Changing a nanobody against a centromere protein C-like target

The target is a centromere protein C-like protein from Bifurcata, possibly a single domain of it: MYSFSAFVTDCVSSSNSHLLFISDDTVSIYKHLNTPFFSAGKLILKPLKEKGFQYSHTDTLVYHISCGKLLLTLYDQCYRLTAGDYFFIPPGNVYNIRNLLNKECVVFFTQMKGSRSENS

The starting nanobody, numbered sequentially along its chain, is: QVQLQESGGGLVQAGGSLRLSCATSTHISSIYYMAWFRQAPGKEREFVAVLRTSGGRTDYANSVKNRFTISRDNAKNTVYLQMNSLKPEDTAVYYCAAMKNRDLVLLDEDDINWGQGTQVTVSS

Backbone model:
């Protein structure tokens, strides 16, 4: 359960700390906030690399480009995006992002966690 | 849920080597990422190394790059962490982790299967 008194210190995360860091040869992921309803953090797309075609069954992913340029492929459509731009990925939609520059592209994300099936 | 059992920890002198093993209860190919994390007393758990099971690509935290190597043996359902040139700063409990999500943004505590940990102590 989330009450204000139980999560006061959990409501804030410094840019110099994180709940989880993981990296592979294409991206580095820092999760800074994580609750039952959402998570938030940053994704660093390495120079000229791409994240790979991926999707979520239940969650909406909201992205905001902090610096760099990227190519978003959402299903069969391509969008060239730059710093300041936003996009989101509805549940069930396959997407990819590719860094168009020979330098890091920094993208902030929010994962909006989806509801369980209502049929049970 | 994947069961993970680490082994191979112990006491070693600075400059020495140690190999950790992580046995999995399921075939490694059914797991998208296998990783090692570590936690020193009073510190937060930190990423050490990751292996993407498709294609065998790896990556490492900067503090261990060129000293540690993650690898696997699919026939034994085991992932290894070869640790060379060990330093006192490497002293920690080392955890094996299995992650089934291909999209690293989706990682949640519930999506990560953790082992029990194995202690590595590096003396000066």
């Amino acid at each position: 359960m989330y009450s204000f008194s139980a999560f006061v210190t959990d409501c804030v995360s410094s840019s110099n700390s994180h709940l989880l860091f993981i990296s592979d040869d294409t991206v580095s992921i820092y999760k800074h906030l994580n609750t039952p309803f959402f998570s938030a953090g940053k994704l660093i797309l390495k120079p000229l690399k791409e994240k790979g075609f991926q999707y979520s069954h239940t969650d909406t992913l909201v992205y905001h480009i902090s610096c760099g340029k990227l190519l978003l492929t959402l299903y069969d459509q391509c969008y060239r995006l730059t710093a300041g731009d936003y996009f989101f990925i509805p549940p069930g939609n396959v997407y990819n992002i590719r860094n168009l520059l020979n330098k890091e592209c920094v993208v902030f994300f929010t994962q909006m966690k989806g509801s369980r099936s209502e049929n049970s | 849920q994947v069961q993970l059992q680490e082994s191979g920890g112990g006491l070693v002198q600075a400059g020495g080597s140690l190999r950790l093993s992580c046995a999995t209860s399921t075939h490694i190919s059914s797991i998208y990422y296998m990783a090692w994390f570590r936690q020193a007393p009073g510190k937060e758990r930190e990423f050490v190394a990751v292996l993407r099971t498709s294609g065998g690509r790896t990556d490492y935290a900067n503090s261990v790059k060129n000293r540690f190597t993650i690898s696997r043996d699919n026939a034994k359902n085991t992932v290894y962490l070869q640790m060379n040139s060990l330093k006192p700063e490497d002293t920690a409990v080392y955890y094996c982790a299995a992650m089934k999500n291909r999209d690293l943004v989706l990682l949640d505590e519930d999506d990560i299967n953790w082992g029990q940990g194995t202690q590595v102590t590096v003396s000066s």

All structures and binding effects here are predicted by computation, not measured.

How do Y33->G and I112->V together affect the starting binder, our first incumbent? The variant probably underperforms it. The binder's Y33, in CDR1, hydrogen-bonds to and rests against target D24, while its I112, in CDR3, meets target L20. Both replacements remove side-chain surface, and the variant finds no reliable placement. Either could be responsible.

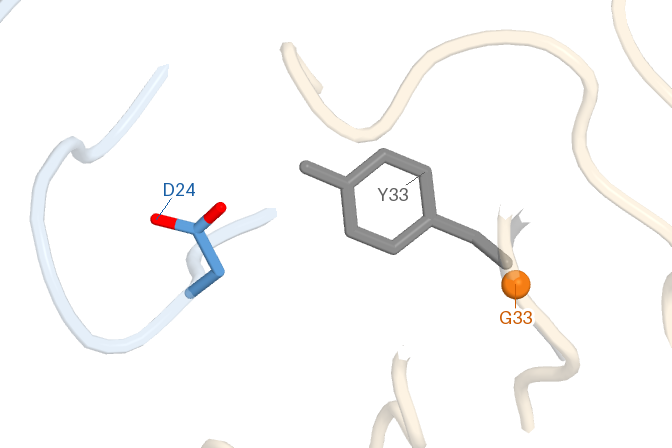
Y33->G near target D24, laid onto the earlier pose, with the old side chain gray, the new one orange and target residues blue. Here and below, any dashes link polar atoms that lie close in one sampled model; the text follows the consensus of the predictions, so the two can differ.

True or false: with R52->G, the modelled binder no longer holds the target as well as the incumbent? True, it is predicted to bind less well. R52, in CDR2, forms salt bridges with the target's acidic loop residues D24 and D25. Glycine gives up the charge and frees the backbone, either of which might explain why the docking becomes uncertain.

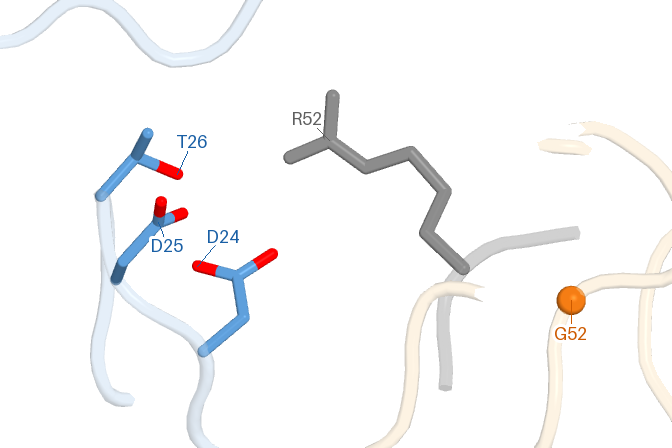
R52->G near target D24, D25 and T26.

Is the L107->D variant expected to be worse at binding than the incumbent? Yes, it is predicted to be worse, and its position on the target is unclear. L107, in CDR3, lies against the target's L20 and I22 and makes a backbone hydrogen bond to target K31. Aspartate is presumably a poor partner for that greasy patch.

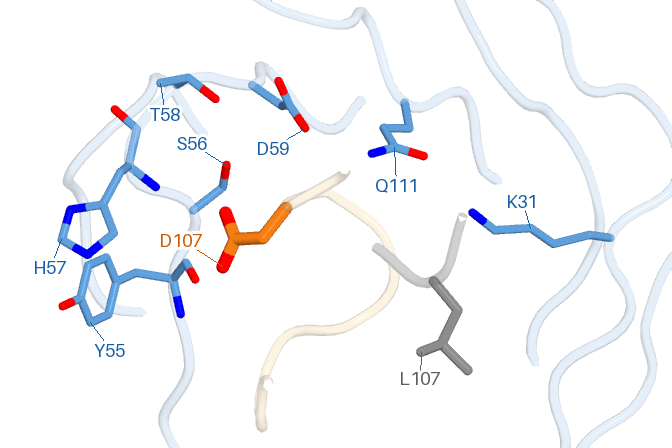
L107->D laid onto the earlier pose, with target K31, Y55 and S56.

How would R57->H with L104->Y alter engagement with the target? The pair is expected to weaken it. R57, in CDR2, has a salt bridge to target D25, and L104, in CDR3, leans on target I22. Histidine is mostly uncharged and tyrosine is bulkier than leucine, but with no dependable model of the complex, their effects cannot be separated.

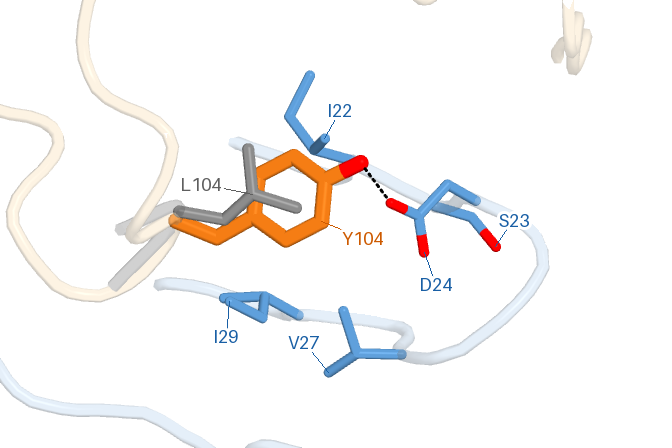
L104->Y near target I22, V27 and I29.

If the incumbent acquires R57->S, which way does predicted binding move? Upward, most likely, so this becomes the new incumbent. Serine only grazes target D25, where arginine made a salt bridge. The binder's L107 also leaves target I22, and its D108 loses a hydrogen bond to target N34. These losses do not explain the gain, but the salt bridge appears dispensable.

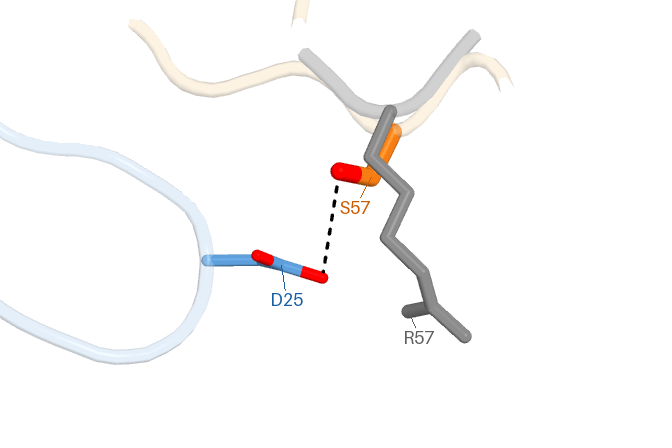
R57->S near target D25.

Do the predictions make a variant with D103->E and L106->V worth synthesizing? No, it is expected to bind far worse, and it has no convincing bound position. In CDR3, D103 forms a salt bridge with target K51, touches Q54 and hydrogen-bonds to Y95, while L106 nestles among target S56, L61 and Q111. The changes preserve charge and hydrophobicity, which suggests that length or shape matters at one or both sites.

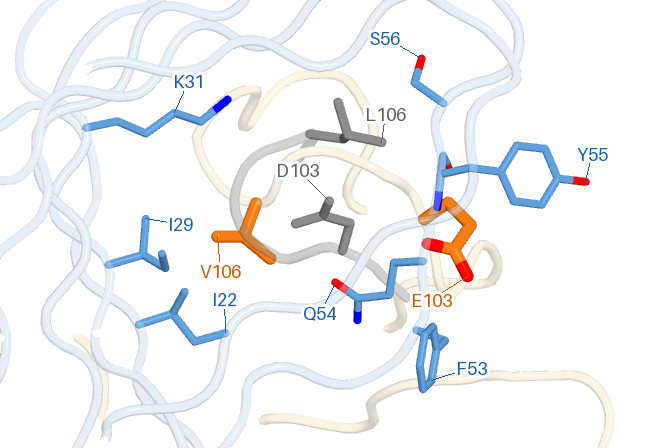
L106->V and D103->E laid onto the earlier pose, with target K31, Q54 and S56.

How does a variant carrying R102->K, D103->P and L107->F compare with the incumbent? It probably falls far short. The binder's R102 hydrogen-bonds to the backbone of target F53 and, through its own backbone, to Q54. Lysine alters that reach, proline removes the acid facing target K51, and phenylalanine adds bulk beside target L20. No trustworthy arrangement emerges, and no single change can be blamed.

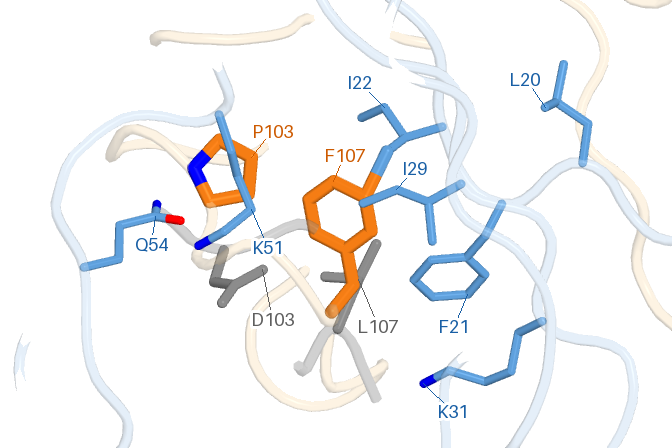
L107->F and D103->P near target L20, I22 and K51.

True or false: with D59->G and R102->E, the modelled binder no longer holds the target as well? False, predicted binding is far better, and both changes enter the incumbent. In CDR2, glycine gives up D59's hydrogen bond to target S23 and salt bridge to K46. The binder's E102 keeps the backbone bond to target Q54 but not the bond to F53.

Elsewhere, the binder's V50 reaches target I22, while Y33 and R52 lose their polar links to the acidic loop. An acid at 102 might suit the region around target K51, but neither change is tested alone, and the contacts hardly account for so large a gain.

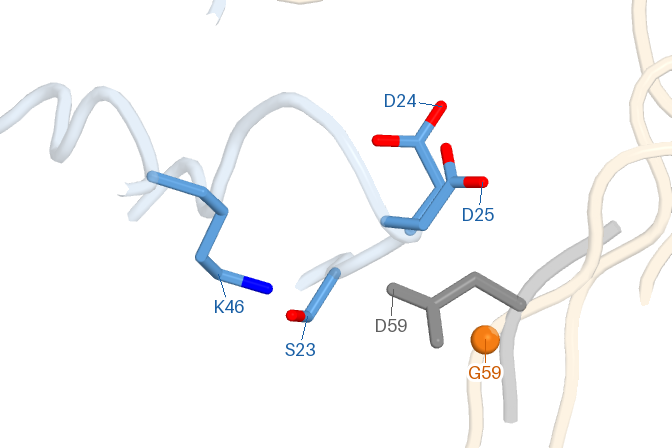
D59->G near target S23, D24 and K46.

Is the L104->A variant expected to be a weaker binder than the incumbent? Yes, much weaker by prediction. Leucine sits against the target's I22 and I29, whereas alanine merely brushes I29, K51 and Q54. The binder's E102 trades its backbone bond to target Q54 for contact with Y55. Y33 and R52 regain bonds to target D24, but these apparently cannot replace the hydrophobic fit.

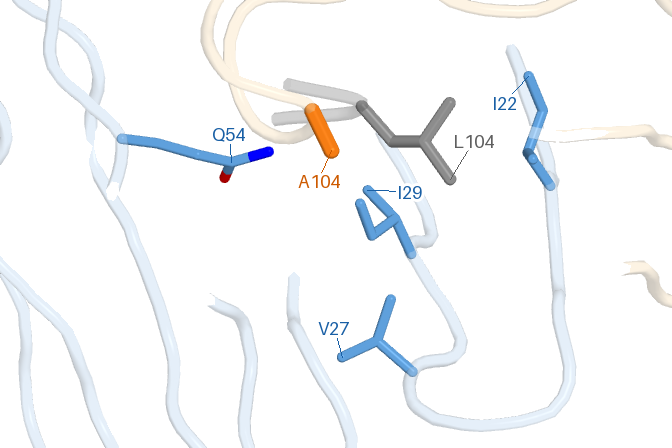
L104->A near target I22, V27 and I29.

What would D103->Y with L107->Y do to engagement? The pair is expected to weaken it greatly. Y103 lies against target Y55 instead of pairing with K51, though Y107 keeps the backbone bond to target K31. The binder shifts: Y33 and R52 gain polar contacts, but framework F37 leaves target I22, L104 leaves I29, and V105 loses its backbone bond to K31. Either ring could be displacing it.

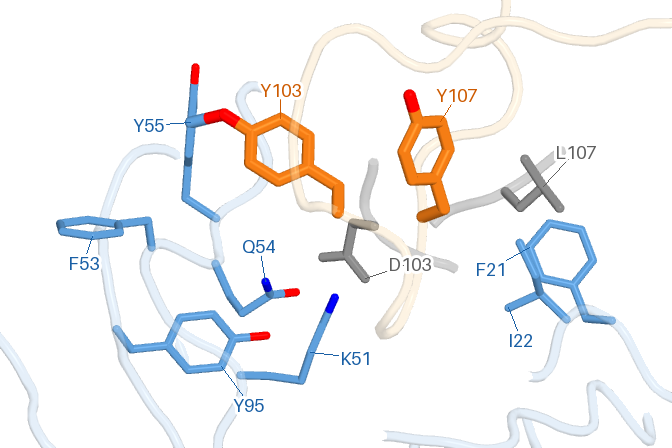
D103->Y and L107->Y near target I22, K51 and Y55.

Suppose the incumbent acquires R52->K and M99->L: where does computed binding go? Most likely up, and both changes are carried forward. By now R52 scarcely reaches target D24, and lysine makes no lasting contact. In CDR3, leucine at 99 only skims target I22, which methionine pressed against. The contacts leave this improvement unexplained.

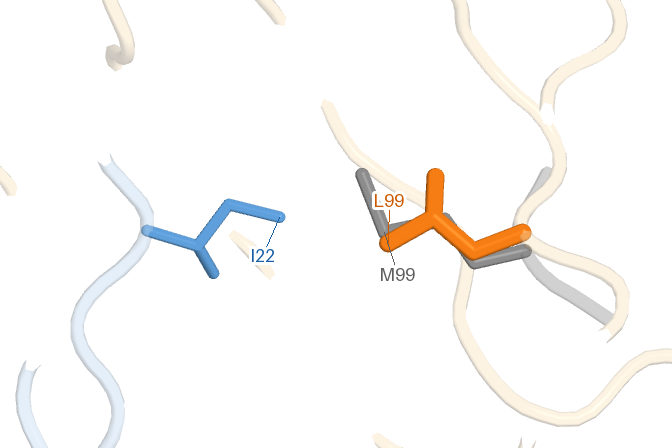
M99->L near target I22.

Is the K100->N variant worth making if the goal is better predicted affinity? Probably not; computed binding looks about the same, so the incumbent stays. Neither lysine nor asparagine at this CDR3 position engages the target consistently, which may be why the swap matters little, even though the binder's L104 slips away from target I29.

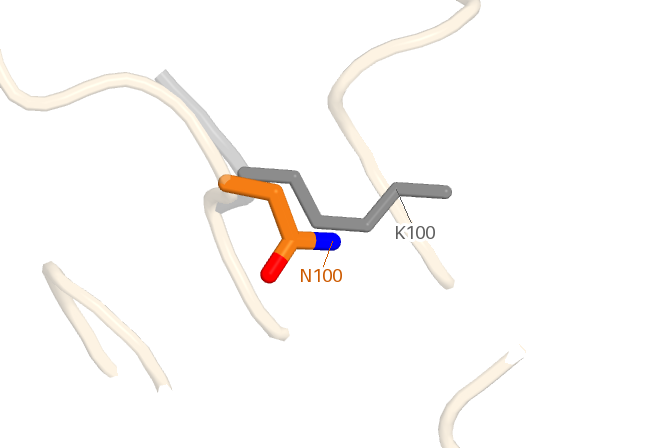
K100->N, with no target residue close enough to be drawn.

How does L107->W fare against the incumbent? It probably underperforms by a wide margin. Tryptophan keeps leucine's contact with target L20 and the backbone bond to K31. The binder's E102 and D103 gain contacts with target Q54 and Y95, respectively, but F37 loses target I22 and D108 loses N34. The large ring may disturb the neighboring fit.

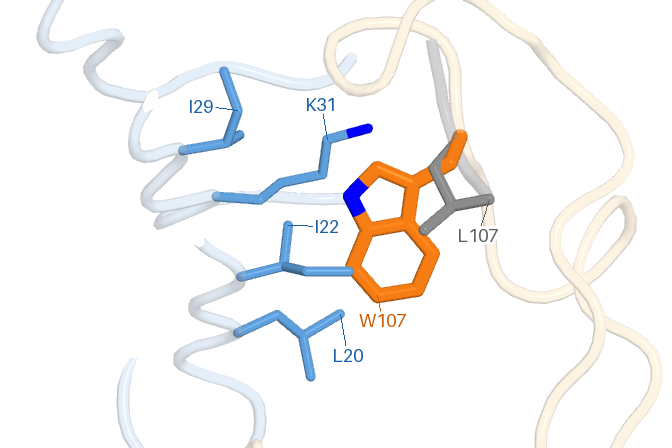
L107->W near target L20, I22 and K31.

True or false: G59->D with L99->F leaves the modelled binder holding the target less well? True, it is predicted to bind much less well, with no credible docking. The binder's G59 and L99 only lightly touch the target, at S23 and D24 and at I22, respectively. Aspartate at 59 has been accommodated before, so suspicion leans toward phenylalanine crowding the site, though that is not isolated.

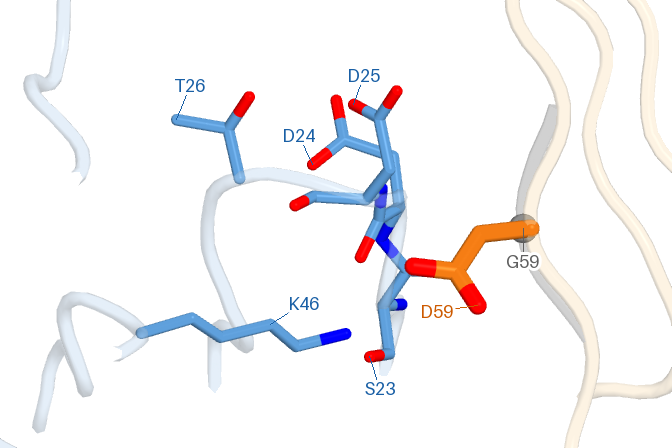
G59->D laid onto the earlier pose, with target S23, D24 and K46.

Is a variant with G55->T, G59->D and V105->L expected to be worse at binding than the incumbent? No, it is predicted to be better, and all three changes are kept. Position 55, in CDR2, has no sustained target contact before or after. The binder's D59 recovers its hydrogen bond to target S23 and salt bridge to K46. In CDR3, L105 loses valine's backbone bond to target K31 but adds Y63 to its contacts with K51 and F109.

The binder's Y33 and S57 also settle against the acidic loop, while V50, L104 and D108 lose contacts with target I22, I29 and N34, respectively. Fuller hydrophobic filling and restored polar bonds could both contribute.

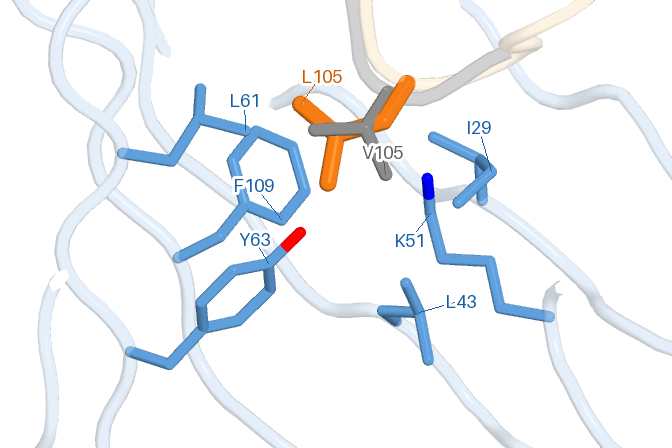
V105->L near target K51, Y63 and F109.

How would L106->I affect engagement? It is expected to weaken it. Isoleucine meets the same target residues, S56, L61 and Q111, and the binder's L105 even gains contact with target I29 and a backbone bond to K31. The contacts do not explain the decline. Like the valine tried earlier, isoleucine branches next to the backbone, which may fit poorly here.

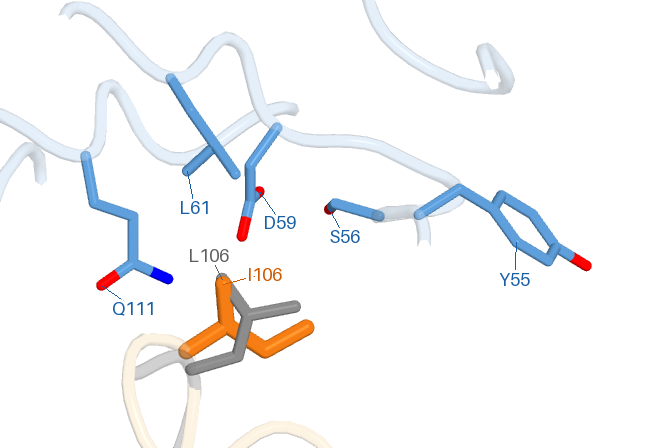
L106->I near target S56, L61 and Q111.

Were the incumbent to acquire K52->S and L105->V, which way would predicted binding move? Sharply downward, most likely. The binder's K52 has only a glancing contact with target D24, and serine has no persistent one. Valine regains the backbone bond to target K31 and still meets F109, but loses K51 and Y63. Poorer filling is a plausible cause, although the change at 52 may share the blame.

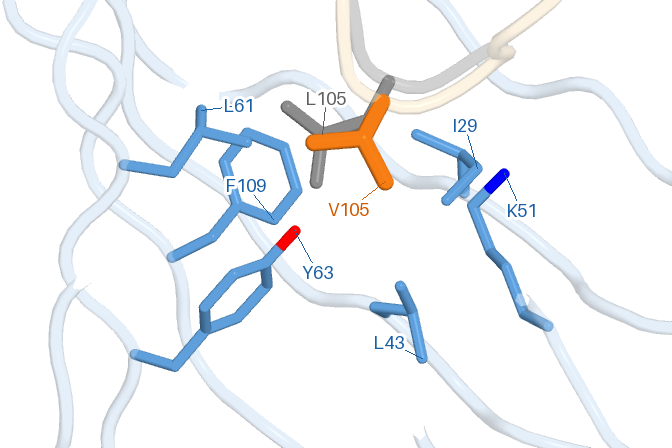
L105->V near target K51, Y63 and F109.

Judging by predicted affinity, is a variant with T58->N and L104->W worth synthesizing? No, it is expected to bind far worse, and the complex cannot be modelled reliably. T58, in CDR2, hardly reaches target D25, whereas L104 rests against target I22 and D24. An oversized tryptophan is the likelier culprit, but the changes come together.

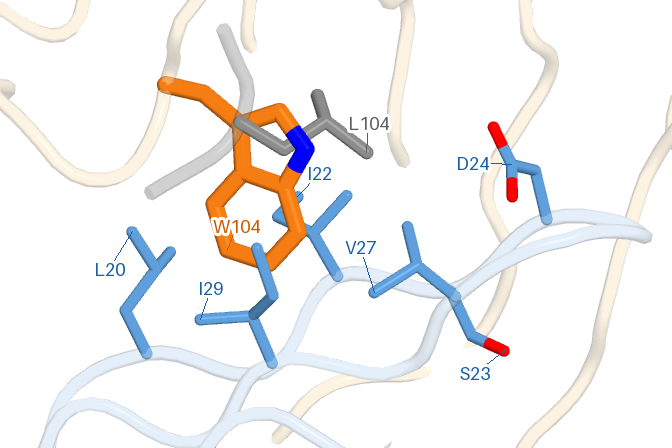
L104->W near target I22, D24 and I29.

The best design overall is the incumbent formed by G55->T, G59->D and V105->L. It differs from the start by R52->K, G55->T, R57->S, M99->L, R102->E and V105->L, and is predicted to bind far better, with a confidently modelled interface.

Its sequence is: QVQLQESGGGLVQAGGSLRLSCATSTHISSIYYMAWFRQAPGKEREFVAVLKTSTGSTDYANSVKNRFTISRDNAKNTVYLQMNSLKPEDTAVYYCAALKNEDLLLLDEDDINWGQGTQVTVSS

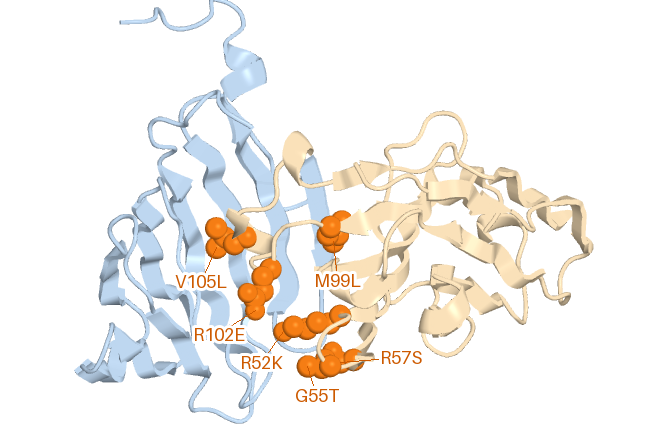
The whole final complex, with the target pale blue, the binder pale orange and side chains that differ from the start as orange spheres.

So what does this target want? The predictions favor a CDR3 run of leucines: 104 against target I22, 105 against K51, Y63 and F109, 106 among S56, L61 and Q111, and 107 with its backbone bonded to K31. Framework F37 and F47 cover the target's hydrophobic stretch from L20 to I22.

Around that core, the predictions favor the binder's D103 paired with target K51 and its E102 bonded through the backbone to Q54, though neither is tested alone. The binder's Y33, S57 and D59 hydrogen-bond to target D24, D25 and S23, respectively, with D59 also pairing with K46, although glycine can serve at 59. The acidic loop does not seem to require arginines.

The predictions argue against alanine at binder position 104, isoleucine at 106, aspartate or tryptophan at 107, and glycine at 52. Aromatic rings at 99, 103 and 104 are also suspect, though they appear only alongside other changes.